# Refining a nanobody against an AsnC family regulator

The target is an AsnC family transcriptional regulator from Phyllobacteriaceae.

Target sequence: MRPVFVQLRCEPGKTYEVAEELYRREIASELYSTSGDYDLLMKVYVDDGIDIGKFVNENIANVAGIRRSLTTLTFKAF

Starting nanobody, numbered sequentially along the chain: QVQLVETGGGLVQAGGSLRLSCAASGNIDSIFLMGWFRQAPGKQRELVAAIALLGTARYADSVKGRFTISRDNTKGSVYLQMNSLKPEDTAVYYCAADENVRMSPDWDYWGRGTQVTVSS

Folding the sequences together gives this model.
């Protein structure tokens, strides 16, 4: 398993509802409110061999209230 | 700063019930998760139940169906109704709160704990 980071931009006033739904789905190992162009930063562990783009689309980006997402893959922890 | 104060611990017979309460004070508007952890002697601290801001709850498998977490955002309080108690539930129970979601036991704020003892 390897961590993937997903930043989420939410519709105005929907950040808590998005965070709640992501919590209900039990997929985030960490979820933070952030400043800047995105509203949430999520850390999720994905099994090796999983299509990450499909995983994000089916489990994360389809949450009501998300305007856009940015997925960052990781290679090595220092 | 957030301060958390637990009440409701004590001694109870197996099969019995207890209700734990936790009052949060201070800058509570920033809190997303509230919940209960427990630590038995010689064991690692474990999450018992957590409840998110809008009421979504999660439970440890060992307590599902027996424990119910609830939250009153107007009072800044979280409650744990513990039914069908077993000797294995004996532990110090800690109220905790976090501004974010974290699965590890390093949440932002902690109470001092309250002892729950279940006699057989």
């Amino acid at each position: 398993m390897r961590p993937v980071f997903v930043q989420l931009r939410c519709e105005p006033g929907k950040t808590y509802e998005v965070a709640e739904e992501l919590y209900r789905r039990e997929i985030a190992s960490e979820l933070y409110s952030t400043s800047g162009d995105y509203d949430l930063l999520m850390k999720v562990y994905v099994d090796d061999g999983i299509d990450i783009g499909k995983f994000v689309n089916e489990n994360i980006a389809n949450v009501a209230g998300i305007r856009r997402s940015l997925t960052t893959l990781t290679f090595k922890a220092f | 700063q957030v301060q958390l104060v637990e009440t409701g611990g004590g001694l109870v017979q197996a099969g019995g019930s207890l209700r734990l309460s936790c009052a949060a004070s201070g800058n509570i508007d920033s809190i997303f998760l509230m919940g209960w952890f427990r630590q038995a002697p010689g064991k690692q601290r474990e999450l018992v139940a957590a409840i998110a801001l809008l009421g979504t709850a999660r439970y440890a498998d060992s307590v599902k169906g027996r424990f119910t977490i609830s939250r009153d955002n107007t009072k800044g309080s979280v409650y744990l109704q513990m039914n069908s108690l077993k000797p294995e539930d004996t532990a110090v129970y800690y109220c905790a709160a976090d501004e974010n979601v974290r699965m590890s036991p390093d949440w932002d704020y902690w109470g001092r704990g309250t002892q729950v003892t279940v006699s057989s």

Every structure and every effect on binding described here comes from computation, not measurement.

## Candidate 1

The binder changes from N to T at position 100, a CDR3 residue that rests against target Y32. The predicted verdict on binding: about steady. Threonine also meets target Y32, which suggests that either small polar side chain serves. The starting design remains the current lead.

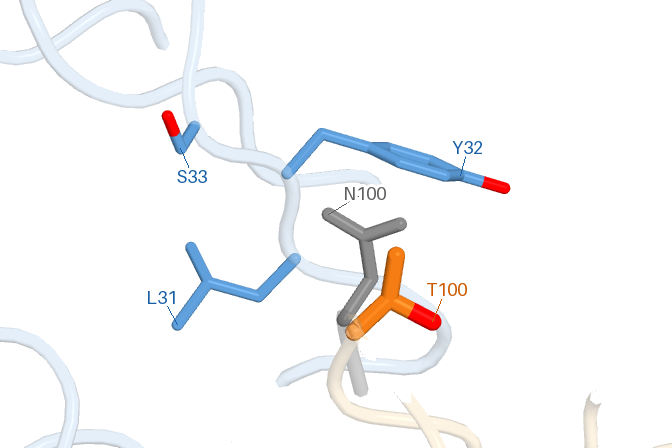
N to T at position 100, with the old side chain gray, the new one orange and target L31, Y32 and S33 blue. These views use one predicted model apiece and draw its polar contacts as dashes; the description keeps to bonds found in a majority of the models.

## Candidate 2

Next comes A to R at position 52 in CDR2, where alanine sits against target Y23. Compared with the current lead, the variant is predicted to bind far more weakly, and it is dropped. No reliable pose emerges; a long, charged arginine probably cannot fit where a methyl group meets the ring.

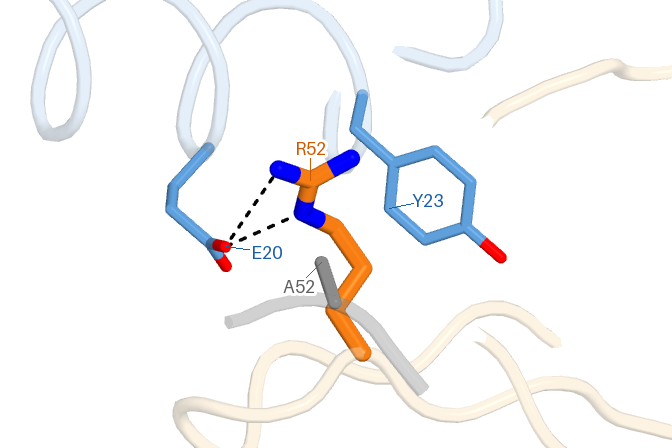
A to R at position 52, beside target E20 and Y23.

## Candidate 3

This candidate pairs L to S at position 54 with R to Y at position 58, both in CDR2. L54 touches target E17 and E20, with a backbone hydrogen bond to E20, while R58 lies against target Y23 and forms a salt bridge with E26.

With both mutations present, the binder's hold is expected to loosen greatly, so neither is kept. The pose is uncertain, but lost leucine packing or the lost charge pair could be responsible.

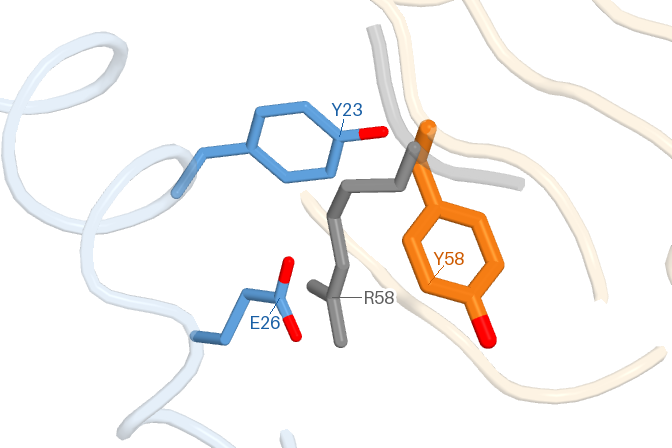
R to Y at position 58, beside target Y23 and E26.

## Candidate 4

The mutations are D to A at position 29 in CDR1, G to P at position 55 in CDR2 and V to T at position 101 in CDR3. D29 grazes target Y16, and the G55 backbone hydrogen-bonds to target E20. V101 contacts target Y23 and L31, pairing backbones with L31.

When these enter the current lead, predicted binding declines sharply, and they are discarded. The binder cannot be placed with confidence. Proline lacks a backbone NH to offer glutamate, and threonine adds polarity to a hydrophobic contact, so either may hurt.

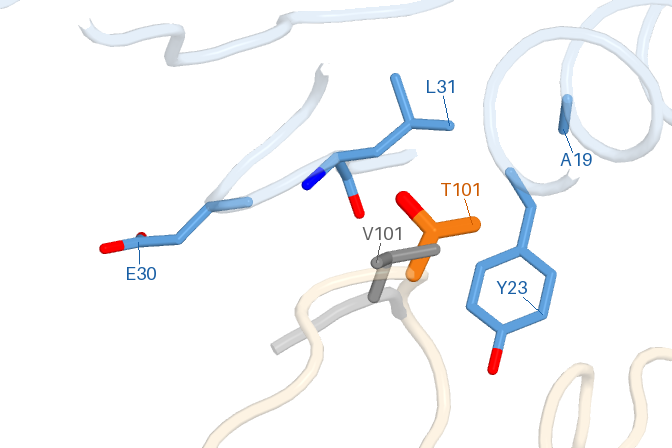
V to T at position 101, laid onto the earlier pose, with target A19, Y23, E30 and L31.

## Candidate 5

CDR2 receives L to G at position 54, T to R at position 56 and R to M at position 58. L54 meets target E17 and E20, and R58 meets target Y23 and E26. T56 hydrogen-bonds to target E20 through both backbone and side chain, and also touches Y23 and R24.

The set leaves a much weaker predicted binder and is rejected. With no dependable pose, one can only infer that disturbing the contacts around target E20 and E26 is costly.

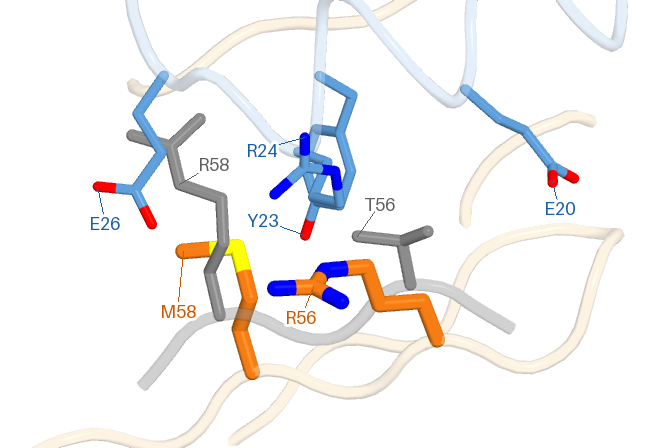
T to R at position 56 and R to M at position 58, with target E20, Y23, R24 and E26.

## Candidate 6

Here L to M at position 53 joins R to Q at position 58. In CDR2, L53 leans on target Y16 and bonds to E20 through its backbone, while R58 supplies the salt bridge to target E26.

The computed verdict: binding is about steady, and the current lead stays. M53 still touches target Y16 but loses the backbone bond. Q58 contacts target Y23 and E26 and hydrogen-bonds to the Y23 backbone, so the salt bridge appears dispensable here.

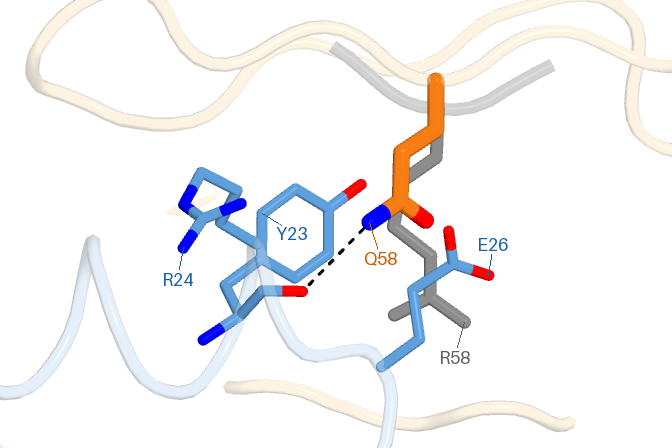
R to Q at position 58, with target Y23, R24 and E26.

## Candidate 7

L to T at position 33 in CDR1 accompanies A to V at position 52. Both original residues press against target Y23.

Against the current lead, this variant is predicted to bind more weakly and is set aside. Its pose is unresolved. Threonine may cover the tyrosine less well, or branched valine may crowd it.

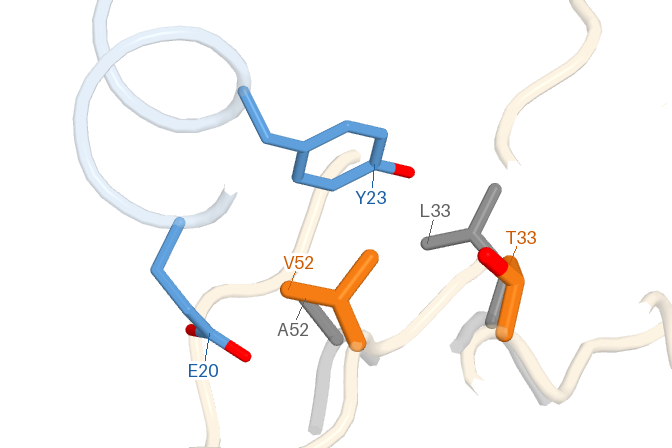
A to V at position 52 and L to T at position 33, with target E20 and Y23.

## Candidate 8

The mutation is A to G at position 50, a CDR2 residue that only brushes target Y23. With glycine there, the binder's grip is expected to stay much the same, and the current lead is unchanged.

G50 still skims target Y23. Binder F32 gains contact with target E20, while G55 loses its backbone bond to that glutamate and T56 its packing against it. These shifts may roughly cancel.

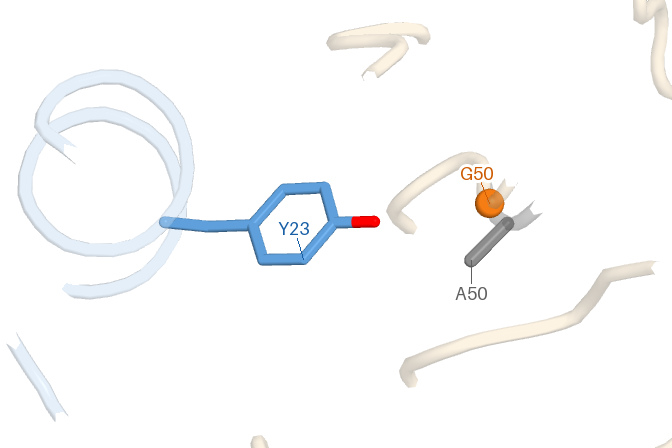
A to G at position 50, beside target Y23.

## Candidate 9

This candidate carries F to M at position 32, G to D at position 55 and V to D at position 101. F32, in CDR1, touches target A19; G55 bonds to target E20; V101 lies against target Y23 and L31.

Once these are introduced, modelled binding falls steeply, so none carries forward. There is no trustworthy pose. Plausibly, D55 repels target E20 and D101 puts a charge on a hydrophobic surface.

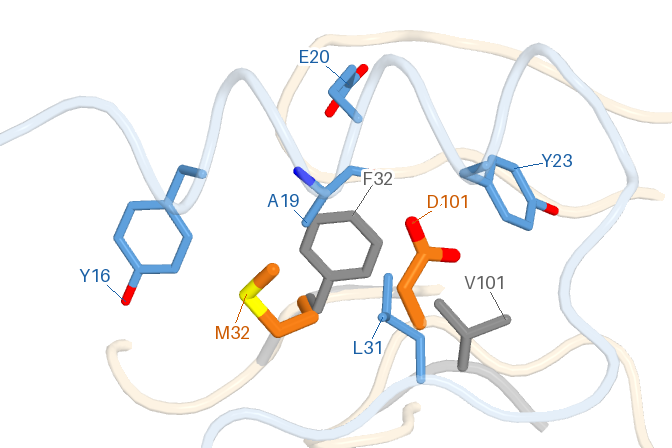
V to D at position 101 and F to M at position 32, laid onto the earlier pose, with target Y16, A19, E20, Y23 and L31.

## Candidate 10

The mutations are A to S at position 52, N to G at position 100 and V to I at position 101. A52 contacts target Y23, N100 target Y32, and V101 target Y23 and L31.

Together they yield a weaker predicted binder and are not retained. The pose is too uncertain to assign blame, though serine adds polarity beside a ring and glycine may slacken CDR3.

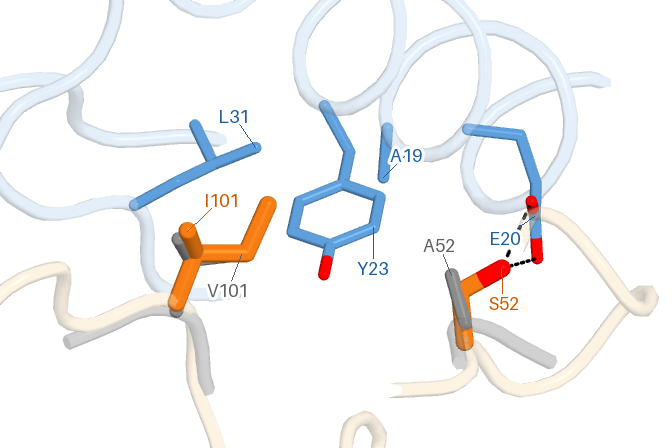
V to I at position 101 and A to S at position 52, with target A19, E20, Y23 and L31.

## Candidate 11

The mutation is L to F at position 54, where leucine lies along target E17 and E20 in a helix. The predicted verdict on binding: improved. This becomes the current lead.

F54 keeps those contacts and the backbone bond to target E20, and now reaches target Y16. Binder F32 also gains contact with target E20. The larger aromatic ring probably helps by covering more of the helix.

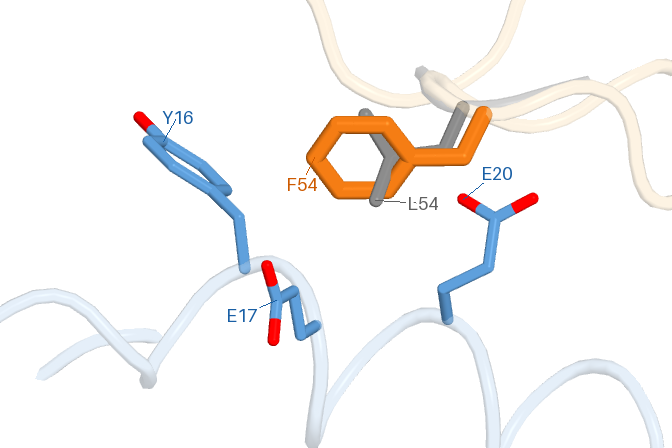
L to F at position 54, with target Y16, E17 and E20.

## Candidate 12

F to V at position 32 comes with A to G at position 52 and R to Y at position 102. F32 now touches target A19 and E20, A52 meets target Y23, and R102 in CDR3 only skirts target S29 and Y32.

Relative to the current lead, the variant is computed to bind far more weakly and is dropped. No clear pose results, but shrinking binder residues 32 and 52 may leave gaps against the helix.

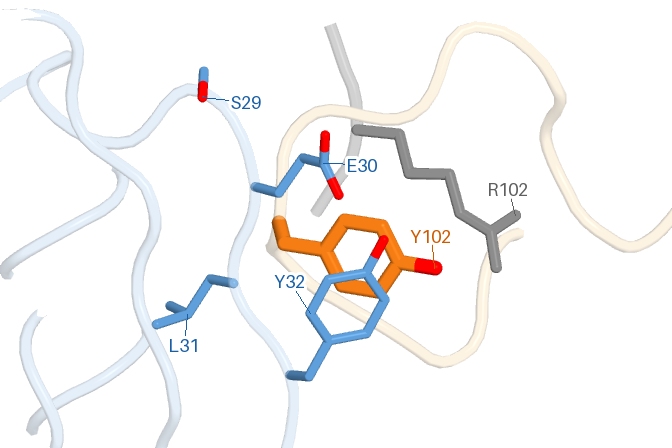
R to Y at position 102, laid onto the earlier pose, with target S29, E30, L31 and Y32.

## Candidate 13

This candidate combines L to R at position 53, V to I at position 101 and M to L at position 103. L53 contacts target Y16 and E20. V101 touches target Y23 and pairs backbones with L31, while M103 pairs with target S29 on the same strand.

With all three present, the binder's hold is expected to tighten, making this the current lead. R53 keeps leucine's contacts, but CDR3 shifts along the strand. I101 now pairs backbones with target S33 and nestles among T15, Y16, A19, L31 and L40. L103 takes over the packing against target Y23 and L31 and the backbone bond to L31.

Binder R102 and S104 replace N100 against target Y32, and the binder's S30 backbone bonds to target Y16. Fuller hydrophobic burial likely explains the gain, though no single mutation can be credited.

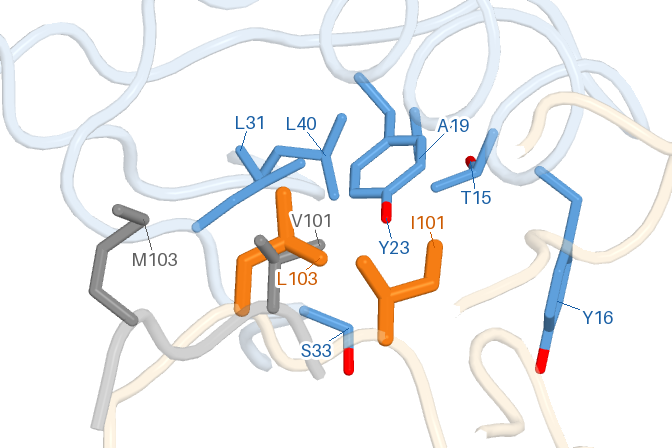
V to I at position 101 and M to L at position 103, with the old binder laid onto the new pose, near target T15, Y16, A19, Y23, L31, S33 and L40.

## Candidate 14

R to L at position 53 and I to V at position 101 restore two starting residues. R53 touches target Y16 and E20, and I101 fills the patch around target A19, L31 and L40.

When both go into the current lead, predicted binding declines, so they are rejected. L53 keeps the same contacts, but V101 returns to target Y23 and L31, and L103 slips back to target S29. Binder S30 loses its bond to target Y16. Leucine at position 103 alone thus seems insufficient to hold the shifted loop.

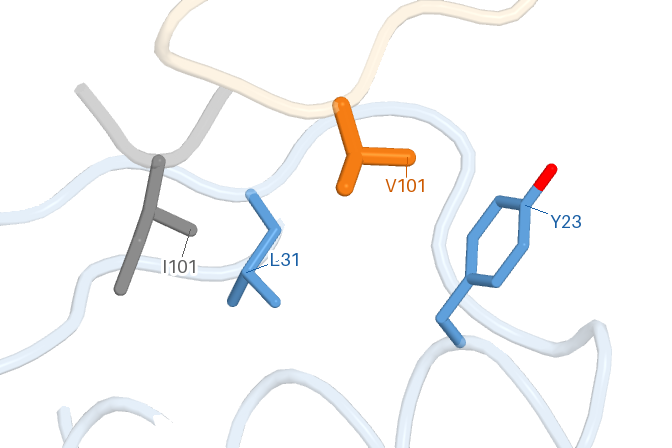
I to V at position 101, with the old binder laid onto the new pose, near target Y23 and L31.

## Candidate 15

The same sites now receive R to N at position 53 and I to P at position 101. R53 rests on target Y16, and I101 pairs backbones with target S33.

The pair makes for a far weaker predicted binder and is discarded. Its placement is unreliable, but proline, lacking a backbone NH, may break the strand pairing.

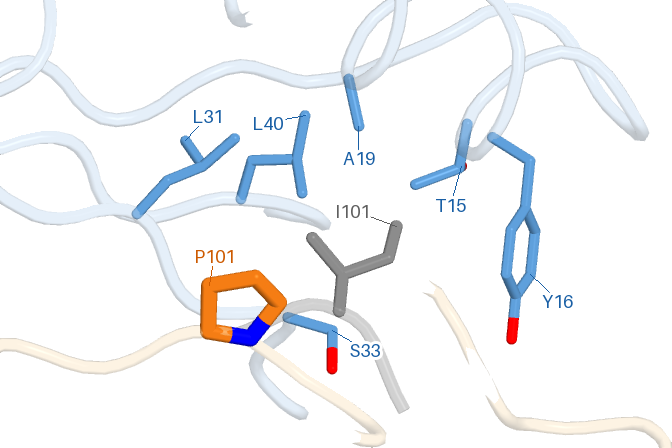
I to P at position 101, laid onto the earlier pose, with target T15, Y16, A19, L31, S33 and L40.

## Candidate 16

S to T at position 30 in CDR1 joins R to I at position 53. The S30 backbone bonds to target Y16, while R53 lies against that tyrosine and bonds through its backbone to target E20.

The computed verdict: binding improves, and this becomes the current lead. T30 and I53 keep the same partners, so the contacts do not explain the gain. Their beta-branched side chains might steady the loops.

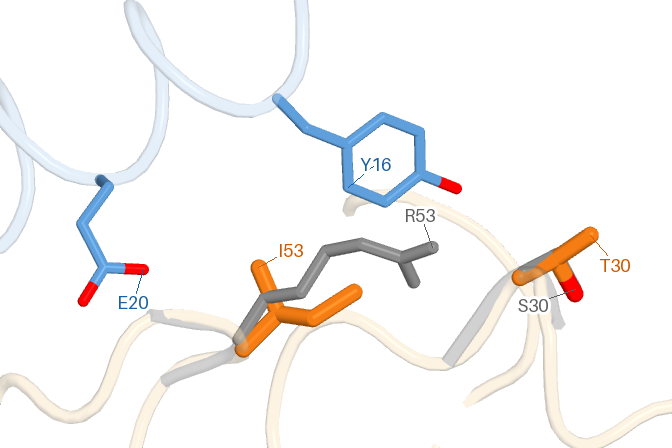
R to I at position 53 and S to T at position 30, with target Y16 and E20.

## Candidate 17

The mutations are A to M at position 50, R to A at position 58 and S to G at position 104. A50 scarcely reaches target Y23, and S104 touches target Y32. R58 now contacts target Y23 and E26 and hydrogen-bonds to the Y23 backbone.

Next to the current lead, the variant is predicted to bind far more weakly and is dropped. The pose is doubtful. Methionine may crowd target Y23, while the other mutations probably remove useful contacts.

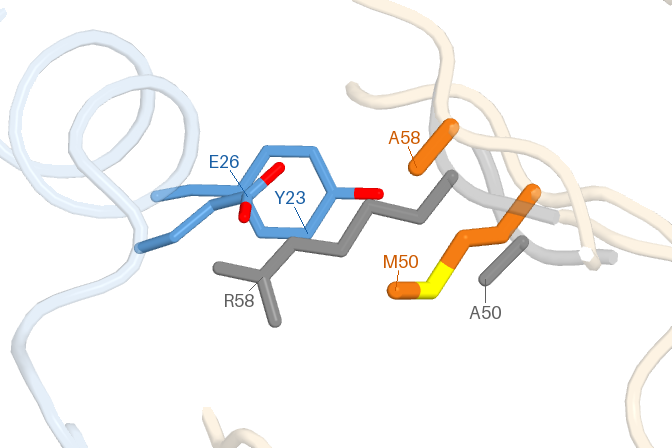
R to A at position 58 and A to M at position 50, with target Y23 and E26.

## Candidate 18

This candidate has F to Y at position 54, G to N at position 55 and I to G at position 101. F54 covers target Y16, E17 and E20, G55 bonds to target E20, and I101 sits between the target's helix and strands.

With these present, the binder's hold is expected to loosen greatly, and the current lead stands. Y54 and N55 preserve their contacts, but G101 merely grazes target L31, and binder I53 loses its packing against target Y16. The vacated hydrophobic patch is the likeliest cause, though it is not tested alone.

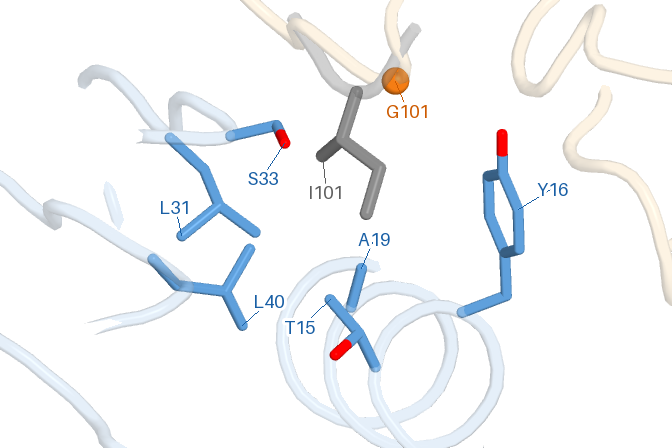
I to G at position 101, with target T15, Y16, A19, L31, S33 and L40.

## The final design

Candidate 16 is the best overall and is predicted to bind far better than the start, with a confidently modelled interface. It carries S to T at position 30, L to I at position 53, L to F at position 54, V to I at position 101 and M to L at position 103.

Final sequence: QVQLVETGGGLVQAGGSLRLSCAASGNIDTIFLMGWFRQAPGKQRELVAAIAIFGTARYADSVKGRFTISRDNTKGSVYLQMNSLKPEDTAVYYCAADENIRLSPDWDYWGRGTQVTVSS

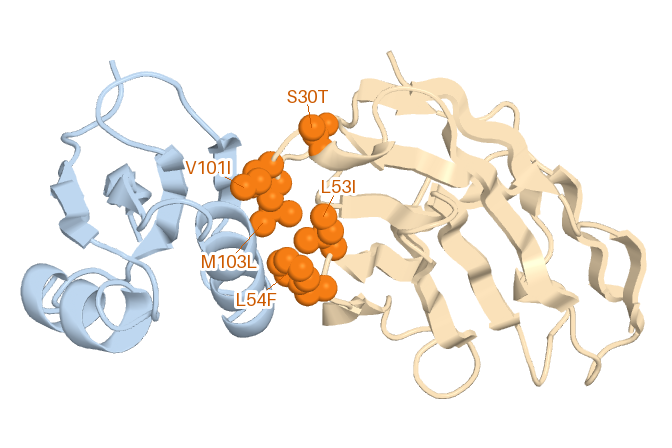
The final complex, with the target pale blue, the binder pale orange and side chains that differ from the start as orange spheres.

## What this target wants

Along the target's helix, the predictions favor hydrophobic cover for Y16 from binder F32, I53 and F54, with a backbone bond from T30. They also favor holding target E20 with the backbone of binder residues 53 to 56 and the T56 hydroxyl. Around target Y23, they favor a small A52, a hydrophobic L33 and a long polar residue at binder position 58, where a salt bridge seems optional.

In CDR3, they favor the aliphatic I101 and L103, which bury their side chains and pair backbones with target S33 and L31, while binder R102 and S104 flank target Y32.

They disfavor arginine at binder position 52. Less certainly, because these mutations come in combinations, they also disfavor proline or aspartate at 55, tiny residues at 54 or 58, and glycine, proline or polar side chains at 101.